Side-chain swaps in a minibinder against translation initiation factor 6

The surface that the binder covered on translation initiation factor 6 was made mostly of loops, with some helix and a little strand. It mixed aromatic and aliphatic side chains with asparagines and scattered charges.

The target sequence: MLQLLDFNENPNIGIYCRTNDSIVFLQKSLSKKTKQVVGKILDVKVLELCIADSTIIGSLLTFNSSGAIVTAFATAETFSALEEQGLRVFPIRDVINAAGNDILANDHGALVHPDLKNTTVKKISETLDVPVHKGTIASLGTVGMTAVVTNKGCLCHPKTTVEEKQQLEKVFDVDVMIGTVNHGFPMIGSGLVANTKGAIIGKMTTGIEMGRIEEALGFLE

The starting minibinder, 67 residues long: GNVNLDVLLPYVEEEIRRKAVRYAKVQVLKNKEGEVLLIVEYKNEKGEGVVFDSFYDKQAREIIARL

Here is the predicted structure of the unmutated complex.
Amino acid sequence: MLQLLDFNENPNIGIYCRTNDSIVFLQKSLSKKTKQVVGKILDVKVLELCIADSTIIGSLLTFNSSGAIVTAFATAETFSALEEQGLRVFPIRDVINAAGNDILANDHGALVHPDLKNTTVKKISETLDVPVHKGTIASLGTVGMTAVVTNKGCLCHPKTTVEEKQQLEKVFDVDVMIGTVNHGFPMIGSGLVANTKGAIIGKMTTGIEMGRIEEALGFLE
Amino acid sequence: GNVNLDVLLPYVEEEIRRKAVRYAKVQVLKNKEGEVLLIVEYKNEKGEGVVFDSFYDKQAREIIARL
Repeated sequence: MLQLLDFNENPNIGIYCRTNDSIVFLQKSLSKKTKQVVGKILDVKVLELCIADSTIIGSLLTFNSSGAIVTAFATAETFSALEEQGLRVFPIRDVINAAGNDILANDHGALVHPDLKNTTVKKISETLDVPVHKGTIASLGTVGMTAVVTNKGCLCHPKTTVEEKQQLEKVFDVDVMIGTVNHGFPMIGSGLVANTKGAIIGKMTTGIEMGRIEEALGFLE
Repeated sequence: GNVNLDVLLPYVEEEIRRKAVRYAKVQVLKNKEGEVLLIVEYKNEKGEGVVFDSFYDKQAREIIARL
């Protein structure tokens, strides 16, 4: 199920939200109606989260069914909230530390910013319980914002190279398509929040873009 | 607050800079260990955050000193 939705008139909703197939994390400041719509469309439990005194959950957190990678600037309350959901938690202190921007993950694999230290990569792999590979999407290391991946499919930046696309397919065990969001914006993760059951997309997104999203994420079937 | 984008432009990918980014807003965080995180929100002409980045401790302090 695909739904057009802005957060407080901002179509870049993926900056403020992160989901898997069981949970969506949202900021406390969203209206009750908005939170209910998000939970219904994604078919998940809705939890409120604050990370490092900030609302940019999508940039500071990446998680799958096994674990969560979050900025080390998060509070003990935030770590406990994640652990209460049965997630392993790794507080990242690397030079590359915007976990939501820099890590793309599903339950089969993860792609991470190439400048991460190898010790950090090993901790990410242990926490998310998947193999981890360094790479880029459209030559950008911010792989968590240049694409959205689920356990069913992936939509990525239109300048993704053939080699990058092949890597994504191998890492995530899904088919990969290129597209845009919010009327031609190439940073897919900023405007699209999706799991295997549904997706929320910023309201500037066109009908053509929505059709590509539905095809890429397996919602046409 | 809002800051001079020119100091930050070397850290923003050129394609995104040309097409989406017009302004930047920064937030500086400090933890109990004295480490610094700089969060940068890059904004379009409507003032919407379109790209975020973060810079850890040494790099954060270097950027902050030039802002």

All structures and outcomes here were predicted by computation, and none was measured. A script chose the swaps, and each variant was compared with the working design, the best up to that point. At first this was the starting binder, which had no reliable placement on the target.

The first variant combined p.Val36Leu and p.Leu37Phe in the binder's second strand with p.Tyr56Ile in its third. No contacts could be assigned to the old residues. It was inferior by the score and was dropped. Its placement was also uncertain, leaving the loss unexplained.

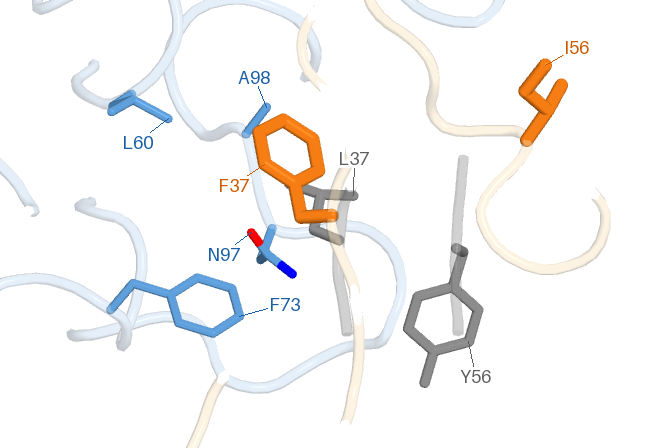
The swaps p.Tyr56Ile and p.Leu37Phe near target Leu60, Phe73, Asn97 and Ala98, with the old binder laid onto the new pose, old side chains gray, new ones orange and target residues blue. These views use one predicted model apiece and draw its polar contacts as dashes; the text follows the consensus of the predictions, so the two can differ.

Next came p.Asn31Ile in the first strand, p.Glu33Tyr in a loop and p.Phe52Asp in the third strand, all replacing residues without known partners. This variant was also inferior. It settled nowhere convincingly, and no single swap could be blamed.

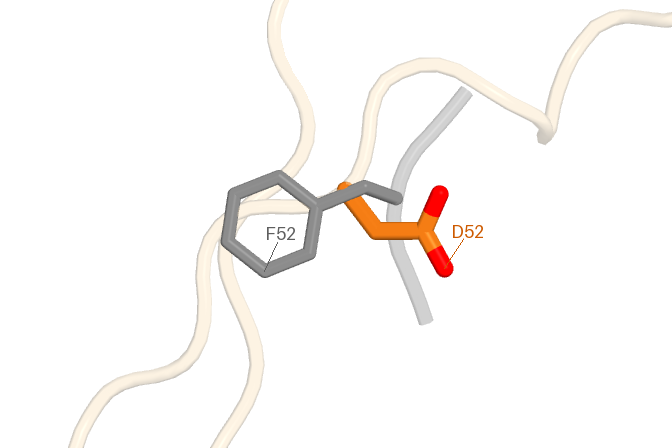
The swap p.Phe52Asp, with the old binder laid onto the new pose and no target residue near enough to draw.

Another variant joined p.Glu33Trp and p.Phe52Asn to the second-strand swap p.Glu35Asn, again with the old contacts unknown. By the score it was about level with the start, which stayed in place. No dependable interface emerged.

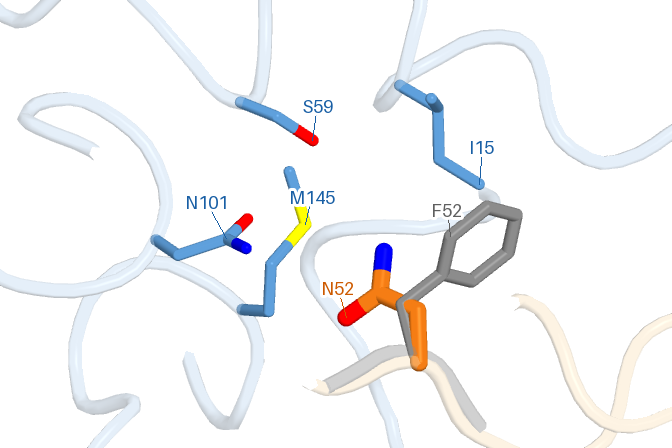
The swap p.Phe52Asn among target Ile15, Ser59, Asn101 and Met145, with the old binder overlaid on the new pose.

The swaps p.Glu13Asp in a loop, p.Lys30Arg in the first strand and p.Tyr56Phe likewise replaced residues with no assigned contacts. The score was essentially unchanged. Each swap preserved charge or aromatic character, and the placement remained unresolved.

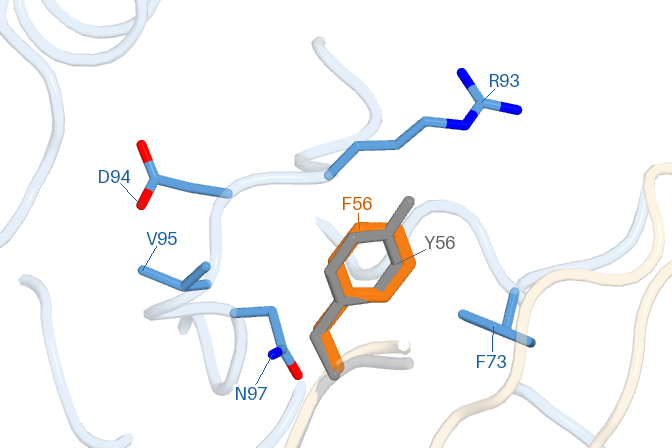
The swap p.Tyr56Phe beside target Phe73, Arg93, Asp94, Val95 and Asn97.

On its own, p.Gly49Thr replaced a loop glycine whose neighbors on the target were unknown. The result was inferior by the score. Threonine restricts a backbone more than glycine does, but without a credible complex the cause stayed open.

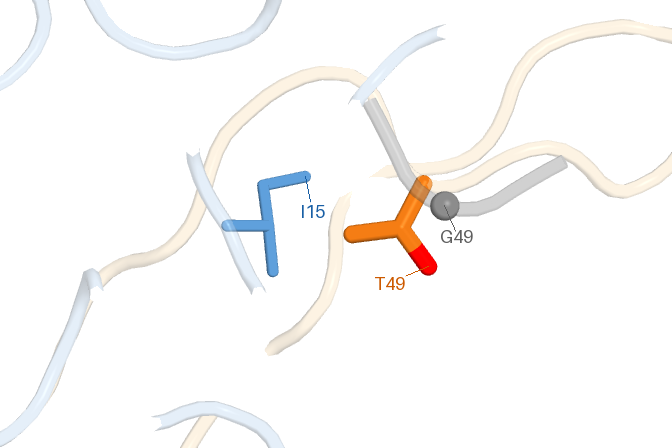
The swap p.Gly49Thr beside target Ile15.

That glycine changed again in p.Gly49Gln, together with the strand swaps p.Asn31Ser and p.Ser54Tyr. None of the old residues had a defined partner. This variant proved inferior, with no trustworthy contacts to say why.

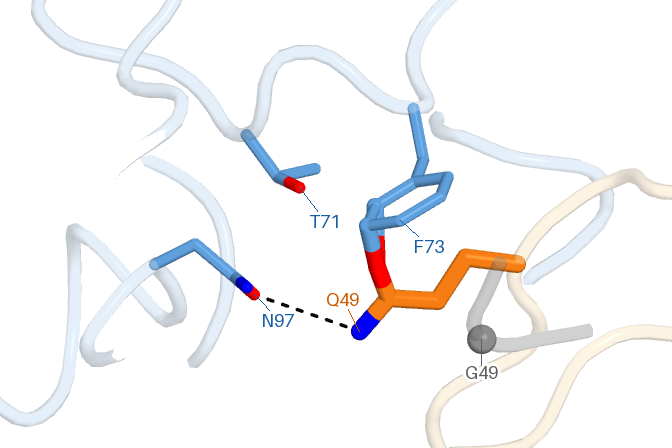
The swap p.Gly49Gln with target Thr71, Phe73 and Asn97, the old binder overlaid on the new pose.

In the binder's second helix, p.Glu15Thr removed a negative charge that had no known partner. By the score this was inferior to the start. The binder still could not be placed, so the reason was unclear.

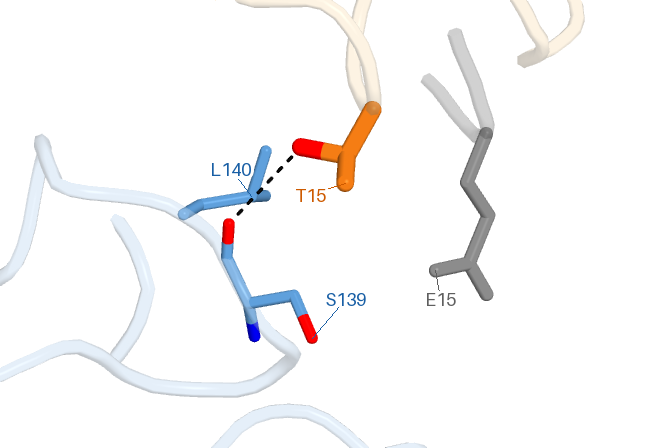
The swap p.Glu15Thr near target Ser139 and Leu140, with the old binder laid onto the new pose.

Then p.Ile16Asp, in the same helix, accompanied p.Glu35Asn and p.Ser54Val, still on the unplaced starting binder. The score was about the same, and the swaps were not kept. This variant did take up a position: binder Val54 rested against target Ala98, while binder Asp16 and Asn35 grazed target Lys159 and Phe73, respectively. Those contacts apparently offered little.

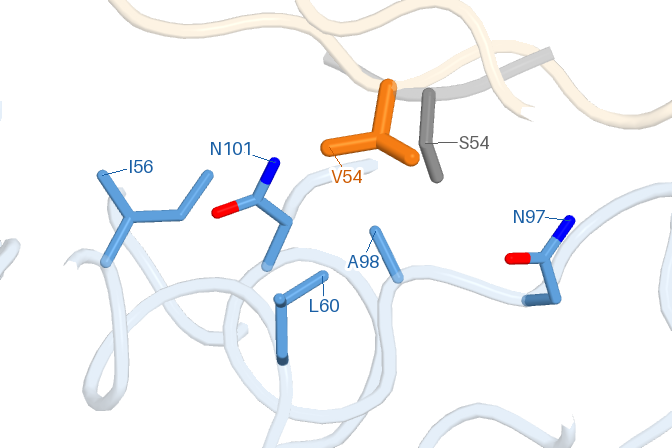
The swap p.Ser54Val among target Ile56, Leu60, Asn97, Ala98 and Asn101.

The single swap p.Val51Phe replaced a third-strand valine whose contacts were unknown. It was far superior by the score and became the working design. In the resulting complex, binder Phe51 lay against target Met145. An aromatic ring reaches farther than valine and pairs well with methionine's flexible, sulfur-bearing side chain, so it probably gave the strand a hydrophobic anchor.

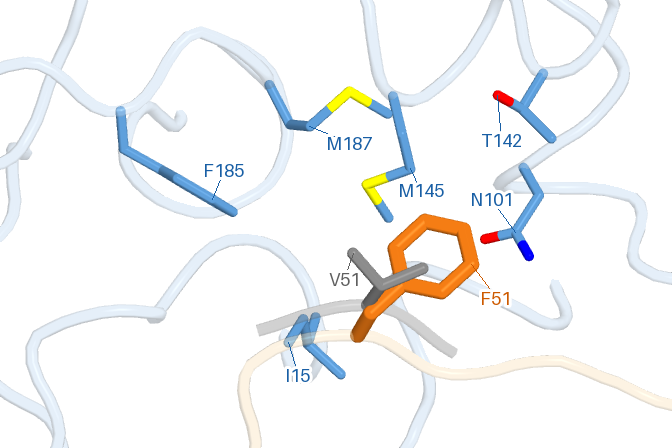
The swap p.Val51Phe among target Ile15, Thr142, Met145, Phe185 and Met187.

Next door, p.Phe52Ala removed a ring that had pressed against target Ile56, Ser59 and Leu60, at a position whose backbone hydrogen-bonded to target Asn101. The variant was superior by a wide margin, and Ala52 joined Phe51 in the working design. Alanine kept the backbone bond and the contact with target Ile56. Elsewhere, binder Ile39 now met target Ile56 and binder Glu41 met target Tyr16, although binder Asp53 came near the similarly charged target Asp102. The ring may have propped the binder's sheet away from the surface. The earlier aspartate and asparagine here were also smaller, but they were polar, came with other swaps and lacked the support of binder Phe51.

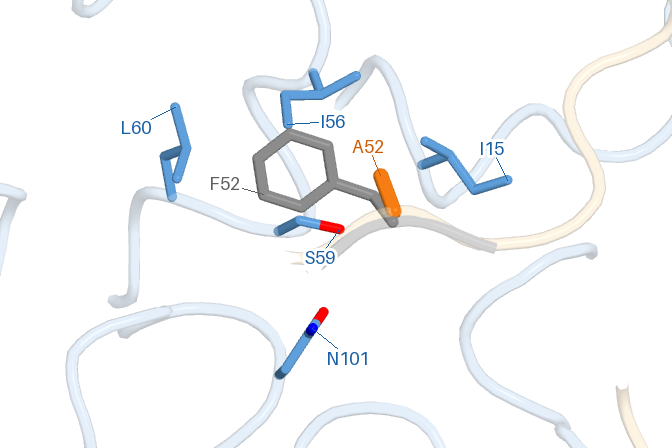
The swap p.Phe52Ala beside target Ile15, Ile56, Ser59, Leu60 and Asn101.

In the second strand, p.Ile39Val shortened a side chain that rested on target Ile56. The score hardly moved, and isoleucine stayed. Valine reached the same partner, suggesting that either branched hydrophobic residue could serve.

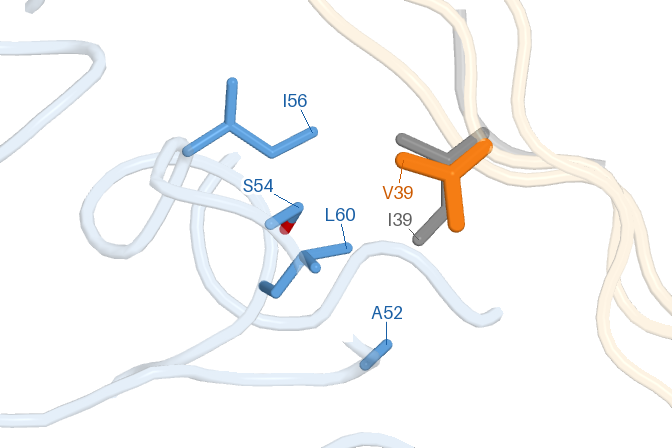
The swap p.Ile39Val near target Ala52, Ser54, Ile56 and Leu60.

The following variant combined p.Lys19Tyr in the second helix, p.Glu48Leu in a loop and p.Phe55Asn in the third strand. Binder Lys19 had no consistent partner, Glu48 lay against target Asn10, and Phe55 brushed target Asn97. The combination was far inferior by the score and was discarded. The binder lost its reliable placement. Disturbing the loop contact or the binder's own fold might explain that, but the swaps could not be separated.

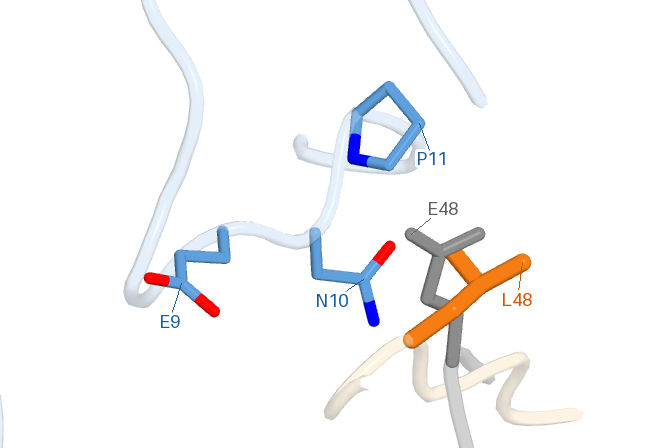
The swap p.Glu48Leu beside target Glu9, Asn10 and Pro11.

With p.Val50Ile, an extra carbon went onto a third-strand residue that skimmed target Asn12, Ile15, Phe185 and Ser190. The variant roughly tied with the working design and was not adopted. Isoleucine skimmed the same residues, so the added bulk seemed to bring no closer fit.

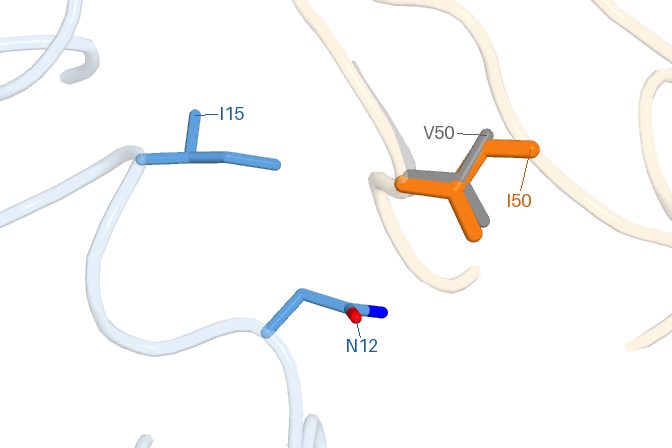
The swap p.Val50Ile near target Asn12 and Ile15.

Then came p.Glu13Phe, the first-strand swap p.Gln27Lys, and p.Ile39Gly. Binder Glu13 had leaned on target Leu140 and hydrogen-bonded to target Thr142, Gln27 had hydrogen-bonded to the backbone of target Asp53, and Ile39 had covered target Ile56. By the score this variant was greatly inferior, and the working design stood. No credible complex remained. Glycine offers no side chain for packing and tends to destabilize strands, but the loss of either hydrogen bond could also have mattered.

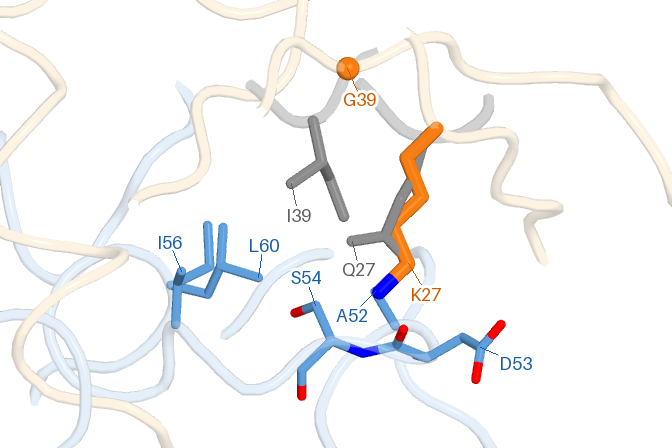
The swaps p.Ile39Gly and p.Gln27Lys near target Ala52, Asp53, Ser54, Ile56 and Leu60, with the variant laid onto the earlier design's pose.

Back in the second strand, p.Val36Ile enlarged a residue in light contact with target Phe73. The score showed no real change, so valine was retained. Isoleucine touched that ring just as lightly, and binder Phe51 lost a contact with target Thr142. Position 36 appeared peripheral to the interface.

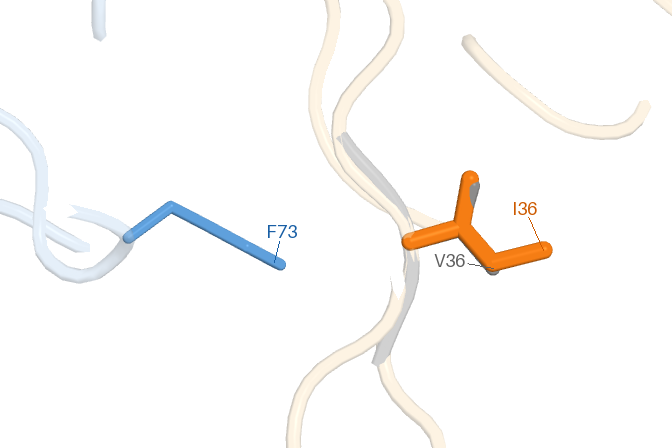
The swap p.Val36Ile beside target Phe73.

In the third helix, p.Gln59Asn shortened an amide side chain that grazed target Val95. It was neither superior nor inferior to any clear degree, and it was set aside. Asparagine kept the glancing contact, and binder Gln27 gained a further hydrogen bond to target Asp53. Amide length probably mattered little at this edge.

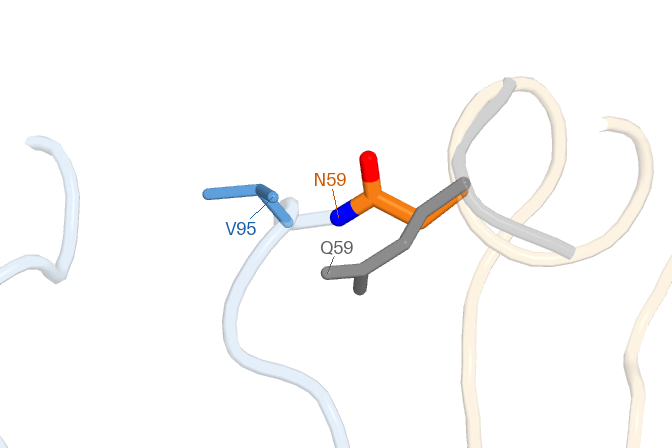
The swap p.Gln59Asn beside target Val95.

Another combination brought together p.Glu13Lys, p.Arg17Val in the second helix, and p.Gly49Thr. Binder Glu13 had engaged target Leu140 and Thr142, Arg17 had no lasting partner, and the Gly49 backbone had hydrogen-bonded to target Asn10 and Asn12. This variant was superior by the score, and all three swaps were kept.

Binder Val17 now sat against target Phe185. Binder Thr49 kept the backbone bond to target Asn12, gave up the one to Asn10, and added packing against target Ile15 and a hydrogen bond to target Tyr16. Binder Lys13 only brushed target Leu140, while its neighbor Glu14 settled against target Leu140 and His157, hydrogen-bonding to the histidine. Meanwhile binder Ile16 lost target Met187, and binder Glu41 lost target Tyr16. The new contacts plausibly outweighed the losses, though no swap could be credited individually. Alone on the starting binder, p.Gly49Thr had been inferior, so any benefit from it presumably depended on context.

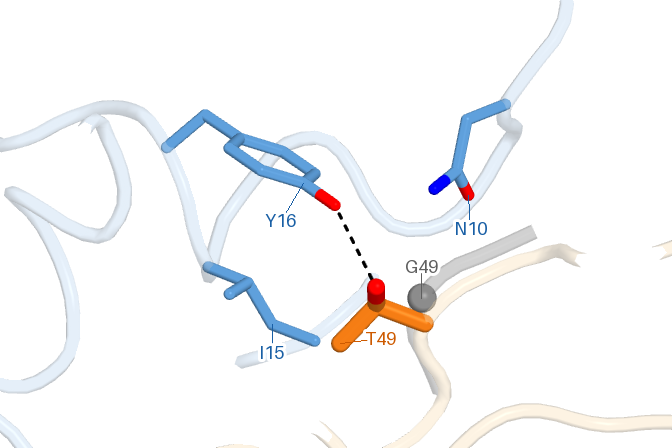
The swap p.Gly49Thr with target Asn10, Ile15 and Tyr16.

That variant was the best overall, carrying p.Glu13Lys, p.Arg17Val, p.Gly49Thr, p.Val51Phe and p.Phe52Ala. It was far superior to the start by the score, and its interface was predicted with confidence.

The final sequence: GNVNLDVLLPYVKEEIVRKAVRYAKVQVLKNKEGEVLLIVEYKNEKGETVFADSFYDKQAREIIARL

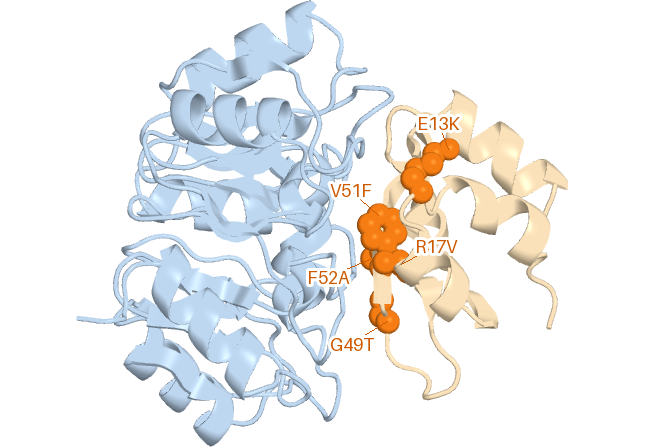
The whole final complex, with the target pale blue, the binder pale orange and side chains that differ from the start as orange spheres.

What the predictions favored against this target was, above all, a third strand with an aromatic side chain at binder position 51 and a small one at 52, with backbone hydrogen bonds from positions 49, 52 and 54 to target Asn12, Asn101 and Asn97, respectively. Beside it, a branched hydrophobic residue at binder position 39 suited target Ile56. As part of a group, valine at 17 was favored against target Phe185, as was threonine at 49 against target Ile15 and Tyr16. The final model also surrounded target Phe73 with binder Leu29, Leu37 and Tyr56 and paired binder Glu35 with target Arg93, though no variant tested those contacts alone.

The predictions disfavored a bulky ring at binder position 52, along with combinations that stripped the side chain from 39 or replaced the polar Gln27 or Glu48. Small conservative swaps where the binder only grazed the target, at positions 36, 50 and 59, left predicted binding about where it had been.